# A Minibinder for a Clostridial Transcriptional Repressor, Replacement by Replacement

The target is a transcriptional repressor from Clostridia, a protein that turns genes down; the sequence shown may be one domain of it. The binder is a 93-residue minibinder. All structures and binding effects described here are computed predictions; none has been measured.

Target sequence: MEVHMIYSKKRELVLDYVRAACTHPTADEVYAGLRAGDADVSLATVYRNLNQLAENGALRRITTPSGPDRFDGNVTPHLHAICTCCGRVIDVPRAPLPDLCSIASAHTGMAITGMTLVFHGICSACSANNKAH

Starting binder sequence: GKEEEKAIIKLLKELAKKLKKAYKKPLKKIVKALKKFGFSAKTITITFIAPPNPNEPVYRIRIGNVTIIKEPDEIDVFLRLKNGKTIEVLSVN

Computed backbone of the complex, before any changes:
């Protein structure tokens, strides 16, 4: 049984925009980008479709501690790195990692079933601006 | 819990009835309606979204897990549930 998603021209525009974006746009950024390209969409339509697409698994929702949700067109498992200088969110390919849940379980005695992992650092653009040497 | 979410949804449907009658009114009137409904000014966050057409301002109004999008001839009300799903309590244009 496949997930049912009713076709909509405006939903396809939203999905295609996010998938083509190299960034992880917010709803406001998707709206601004589509309107700059002369798409006749409202912010409410963008917001509704982003939420529906994320809930149906066609996009990945990224929650942030202090900002609006961001959306990622790559739904395969991967990690994120946040630049501490500019706030940009960058994809990190999933690499073989030690089984941290098992290590934590052995150490704590807990049955650990999940973890959240986010990297923090300085992106290449910010590093280039920071070179005074 | 689920009882608290059910109560919030019921209250938002009552607010939605009032907003449906006022959806073409300017932002100032929408904010007045929110305050009369019982939301304090300190809990209401309003963001202006710069439109391509300056005669078509867009505002996002946030009150906790409630999002209201106000456009000149449209209003939409969304609620984010604890399970992460979003329901639309009002959509009028």
């Amino acid at each position: 049984m496949e997930v049912h998603m009713i076709y909509s021209k405006k939903r396809e525009l939203v999905l295609d925009y996010v998938r083509a974006a190299c960034t992880h746009p917010t709803a406001d950024e998707v709206y601004a980008g589509l309107r700059a390209g002369d798409a006749d969409v409202s912010l409410a339509t963008v917001y509704r479709n982003l939420n529906q697409l994320a809930e149906n698994g066609a996009l990945r929702r990224i929650t942030t501690p202090s900002g609006p949700d961001r959306f990622d067109g790559n739904v395969t498992p991967h990690l994120h790195a946040i630049c501490t200088c500019c706030g940009r969110v960058i994809d990190v390919p999933r690499a073989p990692l030690p089984d941290l849940c098992s290590i934590a379980s052995a150490h704590t005695g807990m049955a650990i079933t999940g973890m959240t992992l986010v990297f923090h650092g300085i992106c290449s653009a910010c590093s280039a601006n920071n070179k005074a040497h | 819990g689920k009882e608290e979410e059910k109560a919030i949804i019921k209250l938002l449907k009552e607010l939605a009835k009032k907003l449906k009658k006022a959806y073409k009114k300017p932002l100032k009137k929408i904010v007045k309606a929110l305050k009369k409904f019982g939301f304090s000014a300190k809990t209401i966050t309003i963001t202006f979204i710069a439109p391509p057409n300056p005669n078509e301002p867009v505002y996002r109004i946030r009150i906790g897990n409630v999002t209201i999008i106000k456009e000149p001839d449209e209003i939409d009300v969304f609620l984010r549930l604890k399970n992460g799903k979003t329901i639309e309590v009002l959509s009028v244009n």

The site is mostly helical. Tyr31, Leu43, Ala44 and Tyr47 of the target offer greasy and aromatic surface, while its Arg35, Arg48 and Arg61 bring positive charge and its Asp28, Glu55 and Asp69 negative charge. The starting binder covers this surface with five strands and a loop. Its Ile49, Val58, Ile69 and Phe78 supply hydrophobic contact, and its Arg60, Asp76, Arg80 and Glu88 form salt bridges. Each design below alters the baseline, meaning the best design so far.

## 1. D76Q/F78W/E88D

All three replacements fall on the binder's last two strands. Asp76 touches the target's Ala44 and pairs with its Arg48, Phe78 lies against Tyr47 and Arg48, and Glu88 also forms a salt bridge with Arg48.

D76Q/F78W/E88D — predicted effect: neutral for binding. The baseline stays as it was.

None of the new side chains keeps a steady target contact. Other binder residues now meet the target's His107, Thr113 and Phe119, so the binder seems to sit elsewhere. The result therefore says little about how the original site tolerates these side chains.

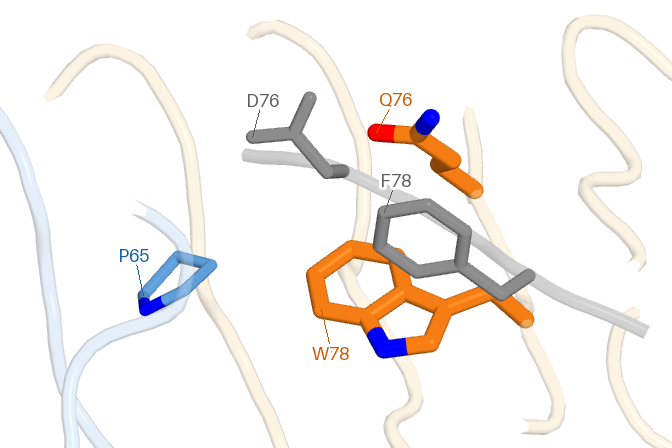
D76Q and F78W, with the old binder laid onto the new pose: old side chains gray, new ones orange, and the target's Pro65 blue. In every panel, a dashed line is a polar contact in that particular model; the text follows the consensus of the predictions, so the two can differ.

## 2. I46E/N55G/V66I

Ile46 is on strand 1, Asn55 in a loop and Val66 on strand 3. None of these binder residues has a steady contact with the target.

With I46E/N55G/V66I, the binder is predicted to bind the target more tightly. This design becomes the baseline.

The new residues do not touch the target either, though the predicted pose shifts. Direct contacts don't explain the gain, and nothing separates the three replacements.

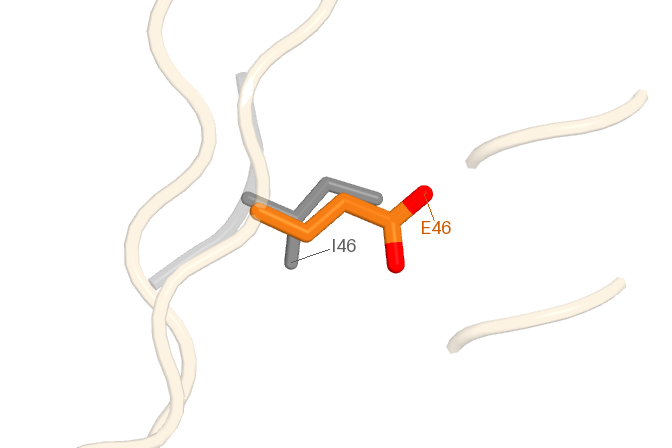
I46E on strand 1 of the binder, with no target residue close enough to be drawn.

## 3. I69V/E88S

Ile69, on strand 3 of the binder, nestles against the target's Leu43, Ala44 and Tyr47. Glu88, on strand 5, holds its salt bridge with Arg48.

The I69V/E88S variant is predicted to show much weaker binding than the baseline, which is kept.

The predicted placement is too uncertain for new contacts to be read. Valine is smaller than isoleucine and serine carries no charge, so either replacement could weaken the interface.

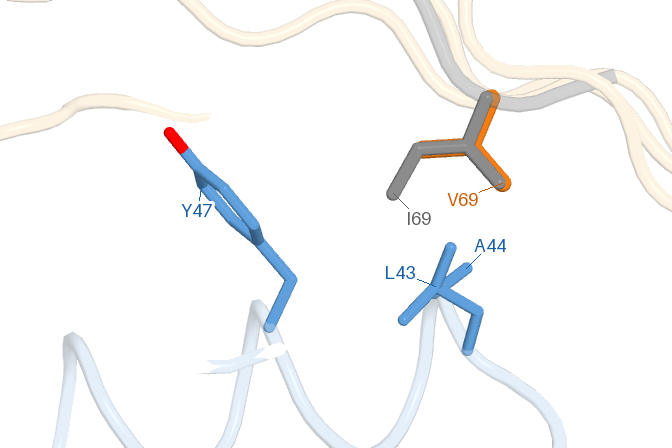
I69V beside the target's Leu43, Ala44 and Tyr47.

## 4. E71A/E88D

Glu71, on strand 3 of the binder, only grazes the target's Ser42, Leu43 and Ala44. Glu88 again starts out paired with Arg48.

Applied to the baseline, E71A/E88D is predicted to disfavor binding strongly. The baseline does not change.

Asp88 still pairs with Arg48, while Ala71 has no steady contact. Losing the polar side chain at 71 may contribute, but the visible contacts do not account for so large a drop.

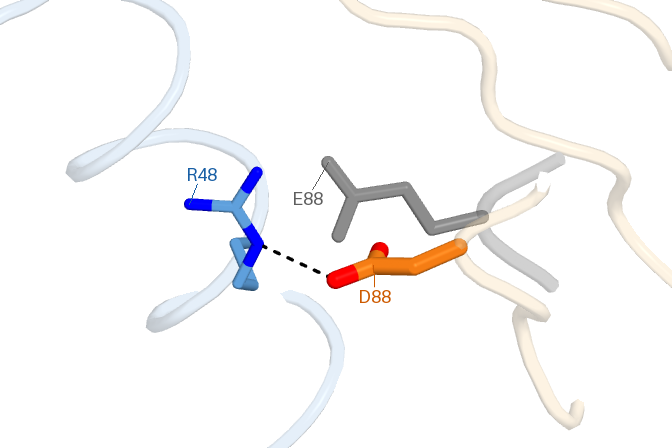
E88D beside the target's Arg48.

## 5. A41V/I69V/T86D

Ala41 is in a binder loop, away from the target. Ile69 fills the same patch of Leu43, Ala44 and Tyr47, and Thr86, on strand 5, rests on Asn51 while its backbone hydrogen-bonds to Glu55.

The predicted interaction between the target and the A41V/I69V/T86D variant suffers badly, so the baseline stands.

No reliable pose emerges. One possible cost is the negative charge that Asp86 brings close to the target's Glu55, but the three replacements cannot be separated.

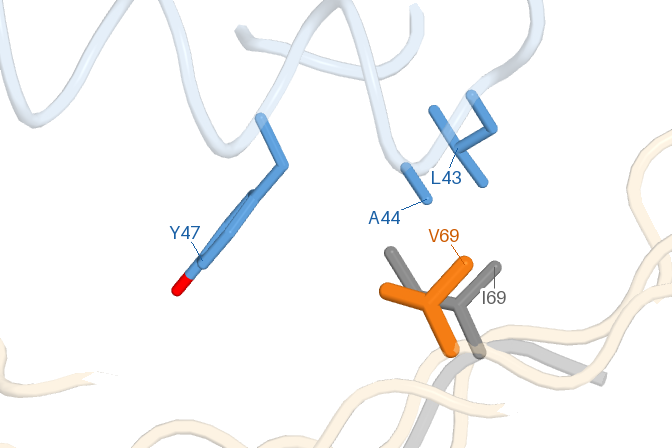
I69V in this design, beside the target's Leu43, Ala44 and Tyr47.

## 6. E74L/F78L

Both positions are on strand 4 of the binder. Glu74 lightly brushes the target's Ser42 and Ala44; Phe78 covers Tyr47 and Arg48.

E74L/F78L — predicted effect: strongly unfavorable for binding. The baseline is retained.

The binder's position is left unclear. Leucine is greasy but lacks an aromatic ring, which may make it a poorer partner for Tyr47 and Arg48; the change at 74 could matter too.

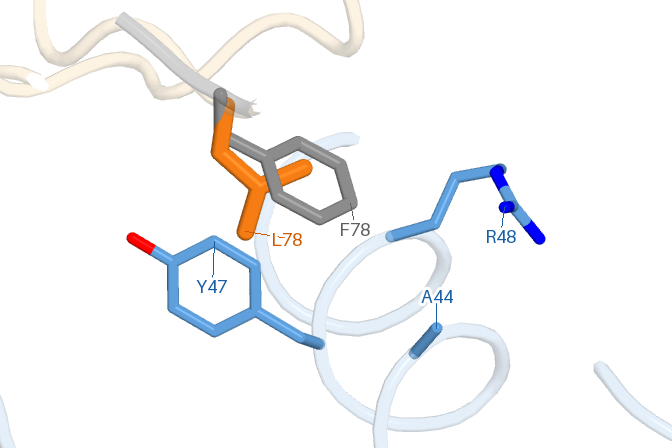
F78L laid onto the earlier design's pose, near the target's Ala44, Tyr47 and Arg48.

## 7. E56P/E71R/R80G

Glu56, in a binder loop, has no steady contact, and Glu71 grazes Ser42, Leu43 and Ala44. Arg80, on strand 4, forms a salt bridge with the target's Asp69 and lies along Arg61 despite the like charge.

With E56P/E71R/R80G, the binder is predicted to bind the target far less tightly. The baseline remains in place.

The model does not settle on a trustworthy pose. Glycine has no side chain with which to reach Asp69, a likely loss, though not the only candidate.

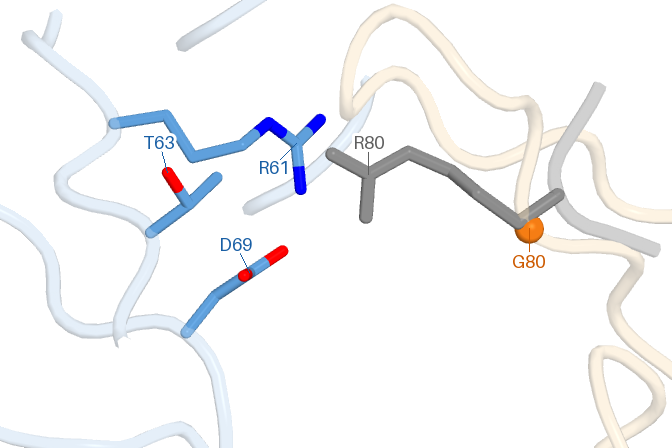
R80G laid onto the earlier design's pose, near the target's Arg61, Thr63 and Asp69.

## 8. I49V/E88V

Ile49, on strand 1 of the binder, leans on the target's Tyr31. Glu88 pairs with Arg48.

The I49V/E88V variant is expected to show weaker predicted binding than the baseline, which carries on unchanged.

Val49 still contacts Tyr31 and also meets Asp28 and Leu43. Val88 makes only slight contact with Arg48, and the binder's Pro52 loses its hold on Arg35. The uncharged valine at 88 cannot replace the salt bridge, a plausible part of the cost.

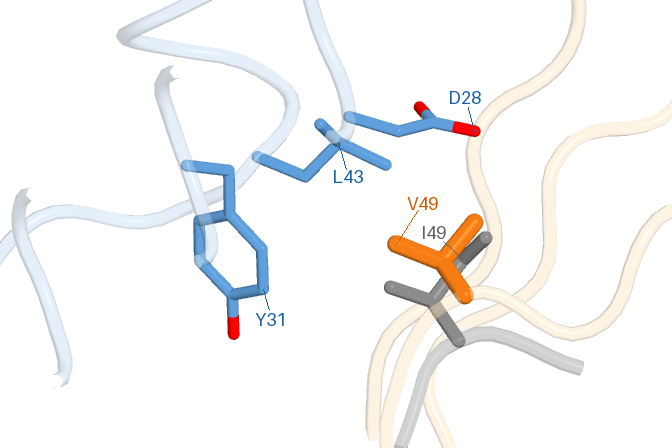
I49V beside the target's Asp28, Tyr31 and Leu43.

## 9. P57K/G84E

Pro57, in a binder loop, has no steady target contact. Gly84, on strand 5, sits at the edge of the target's Glu55 and Arg61.

Applied to the baseline, P57K/G84E is predicted to favor binding, and it becomes the new baseline.

Lys57 stays clear of the target and Glu84 makes only marginal contact. The visible gains are at unchanged binder residues: Glu56 now forms a salt bridge with Arg35, and Glu71 touches Ser42 and hydrogen-bonds through its side chain to the backbone of Leu43. How the two replacements bring this about is not clear.

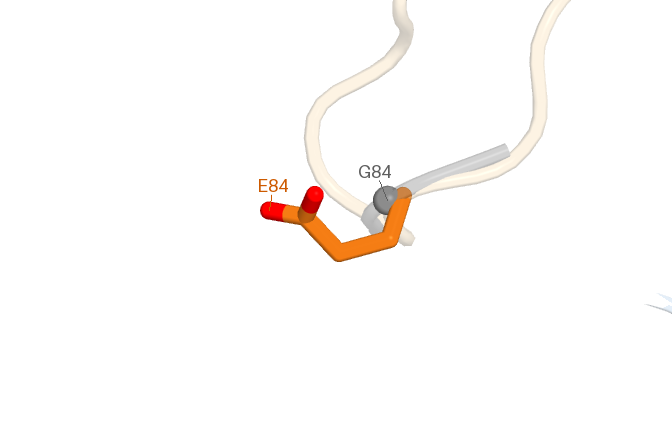
G84E on strand 5 of the binder, with no target residue close enough to be drawn.

## 10. I49P/E84A

Ile49 rests on Tyr31, and Glu84 lies at the margin of Glu55 and Arg61.

The predicted interaction between the target and the I49P/E84A variant suffers badly. The baseline is unaltered.

New contacts cannot be read with confidence. Proline generally fits poorly within a strand, so I49P may disturb the binder itself, but E84A is not excluded.

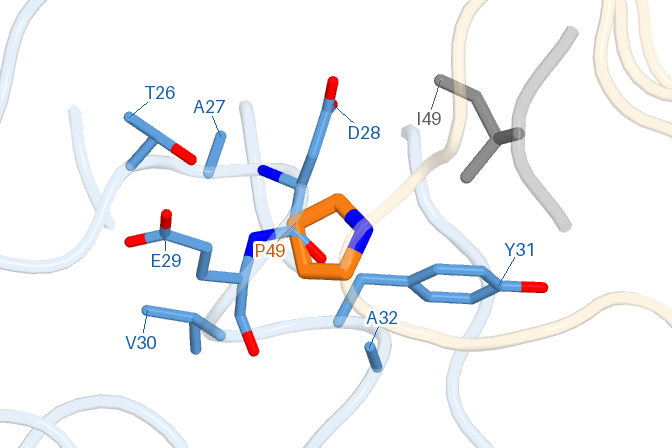
I49P laid onto the earlier design's pose, near target residues Thr26 to Ala32.

## 11. I69M/E84R

Ile69 covers Leu43, Ala44 and Tyr47; Glu84 is loosely placed by Glu55 and Arg61.

I69M/E84R — predicted effect: unfavorable for binding. The baseline holds.

Met69 keeps all three of the old residue's neighbors. Arg84 skims Glu55, Arg61 and Thr63, and the binder's Arg80 loses a hydrogen bond to Asn51. Placing another positive charge near Arg61 may be part of the problem.

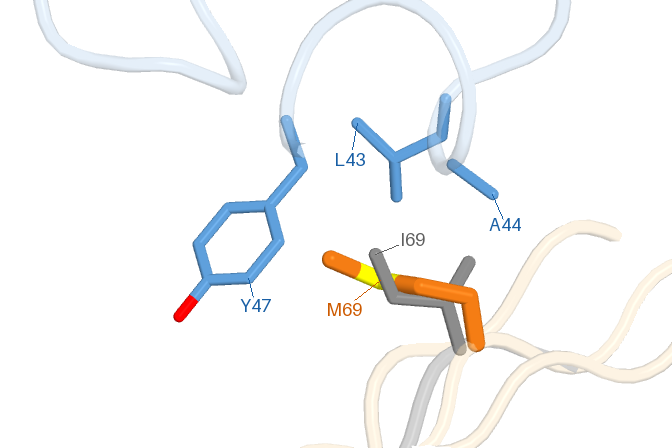
I69M beside the target's Leu43, Ala44 and Tyr47.

## 12. P52Q/E56Y/E88D

Pro52 and Glu56 share a binder loop and both meet the target's Arg35, Glu56 through a salt bridge. Glu88 pairs with Arg48.

With P52Q/E56Y/E88D, the binder is predicted to bind the target less tightly, and the baseline is kept.

Gln52 reaches Arg35 and Ala36, Asp88 preserves its salt bridge, and Tyr56 only skirts Tyr31. The salt bridge to Arg35 is gone, but these contacts do not show which replacement is responsible.

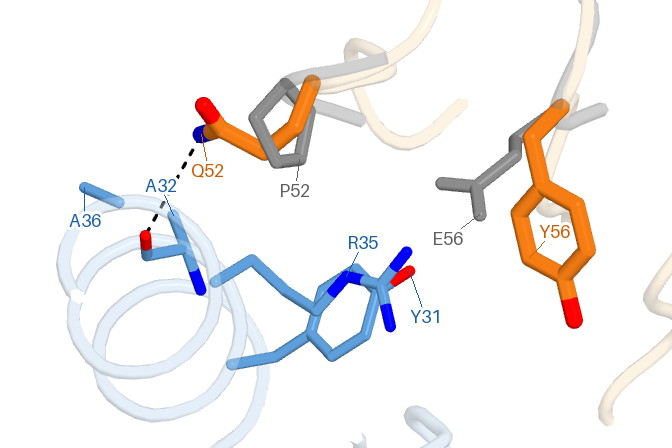
P52Q and E56Y beside the target's Tyr31, Ala32, Arg35 and Ala36.

## 13. P52E/E74M/E84D

Pro52 sits against Arg35. Glu74 lightly touches Ser42, Ala44 and Arg48, and Glu84 is marginal to Glu55 and Arg61.

The P52E/E74M/E84D variant is predicted to show much weaker binding than the baseline, which stays.

The pose is not dependable. Met74 gives up a negative charge near Arg48, one possible cost among three entangled changes.

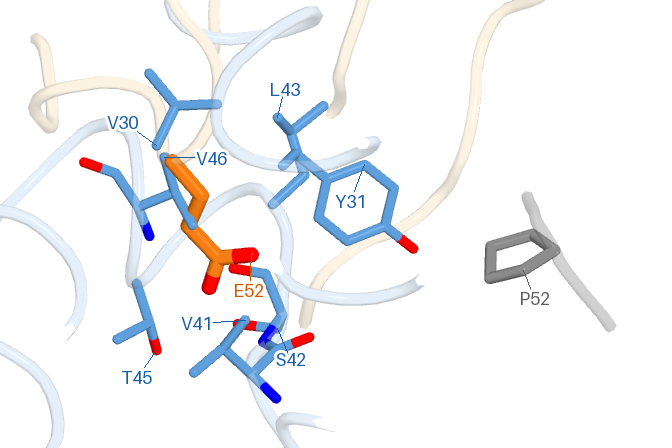
P52E laid onto the earlier design's pose, near the target's Val30, Tyr31 and Val41 to Val46.

## 14. I49V/F78Q/E84D

Ile49 contacts Tyr31, Phe78 covers Tyr47 and Arg48, and Glu84 stays peripheral.

Applied to the baseline, I49V/F78Q/E84D is predicted to disfavor binding strongly. The baseline is not replaced.

The contacts are again unresolved. Glutamine is polar and has no aromatic ring, so it probably suits the face of Tyr47 less well than phenylalanine.

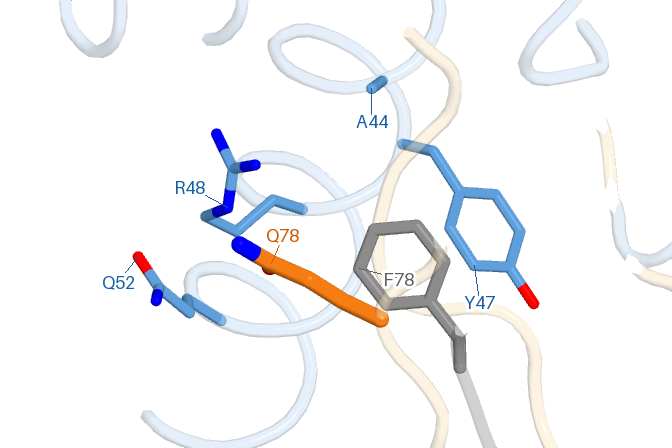
F78Q laid onto the earlier design's pose, near the target's Ala44, Tyr47, Arg48 and Gln52.

## 15. R80Y/T86H

Arg80 hydrogen-bonds to Asn51 and forms a salt bridge with Asp69, close to the like-charged Arg61. Thr86 rests on Asn51, with its backbone hydrogen-bonded to Glu55.

The predicted interaction between the target and the R80Y/T86H variant suffers greatly, leaving the baseline as it is.

Tyr80 keeps a hydrogen bond to Asn51, and His86 hydrogen-bonds to Glu55 while touching Asn51 and Gln52. Neutral tyrosine cannot, however, replace the salt bridge with Asp69, which may explain some of the loss.

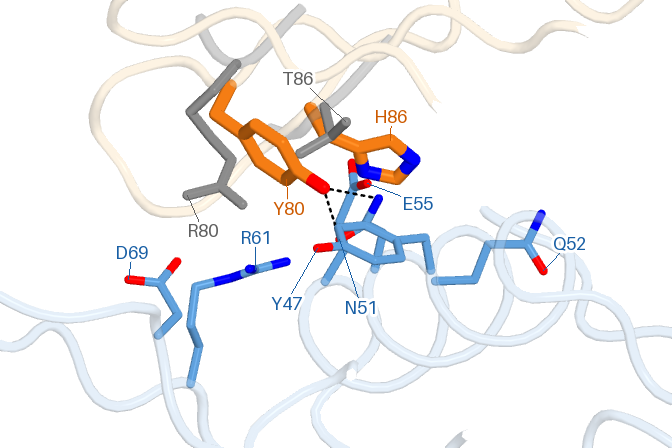
R80Y and T86H beside the target's Tyr47, Asn51, Gln52, Glu55, Arg61 and Asp69.

## 16. E56G/R60M

Glu56 pairs with the target's Arg35. Arg60, on strand 2 of the binder, forms a salt bridge with Asp28.

E56G/R60M — predicted effect: favorable for binding. This design becomes the baseline.

Both salt bridges disappear and Gly56 touches nothing. Met60 instead covers Leu43, a hydrophobic match that may help, and the binder's Arg62 now reaches Gly67 and Pro68. The two replacements are not tested apart.

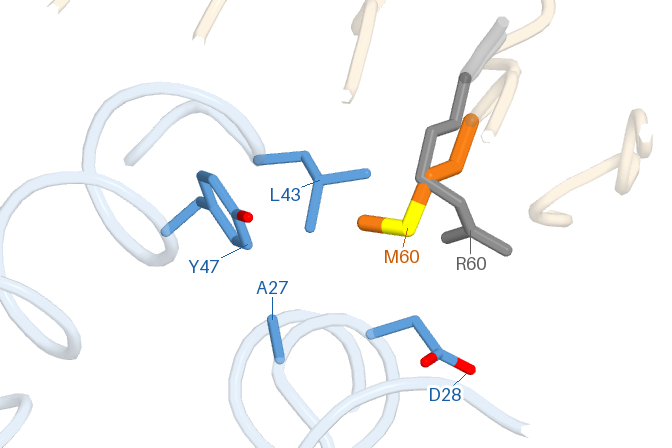
R60M beside the target's Ala27, Asp28, Leu43 and Tyr47.

## The final design

The last baseline is the best design overall, and its predicted binding is far stronger than the start's. It carries I46E/N55G/E56G/P57K/R60M/V66I/G84E.

Final binder sequence: GKEEEKAIIKLLKELAKKLKKAYKKPLKKIVKALKKFGFSAKTITETFIAPPNPGGKVYMIRIGNITIIKEPDEIDVFLRLKNEKTIEVLSVN

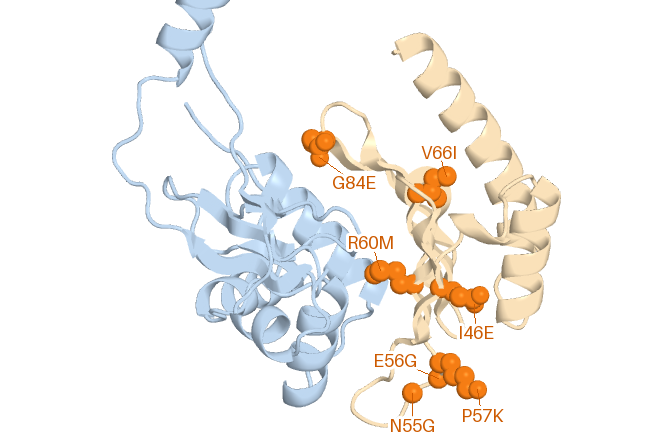
The whole final complex, with the target pale blue, the binder pale orange, and the side chains that differ from the start shown as orange spheres.

## What this target wants from a binder

The predictions favor a hydrophobic center. Ile69 of the binder covers Leu43, Ala44 and Tyr47, with Val58 and Met60 also on Leu43 and Ile49 by Tyr31. Designs with valine at 49 or 69, or methionine at 69, all fall behind, though always alongside other changes. Phe78 suits Tyr47 and Arg48; leucine and glutamine there appear only in designs predicted to bind much less tightly, while tryptophan remains unjudged because that binder moved.

Around this center, charge should complement the target. Asp76 and Glu88 answer Arg48, and Arg80 answers Asp69 despite nearby Arg61. Keeping an acid at 88 looks sensible, although aspartate preserves the salt bridge without rescuing its designs. Not every salt bridge is worth keeping: those from Glu56 and Arg60 vanish in the best design.

At the edges, Glu71 is best kept for its contact with Ser42 and its side-chain hydrogen bond to the backbone of Ala44. Thr86 is best kept beside Asn51 and Glu55, since aspartate and histidine both accompany large predicted losses. Glu84 arrives with an improvement, and no design that replaces it does better.

The predictions advise against trimming the hydrophobic center, removing the charge at 80, or putting proline at 49. Most of these lessons come from combined replacements, so single changes at 69, 78 and 80 would be the most informative next tests.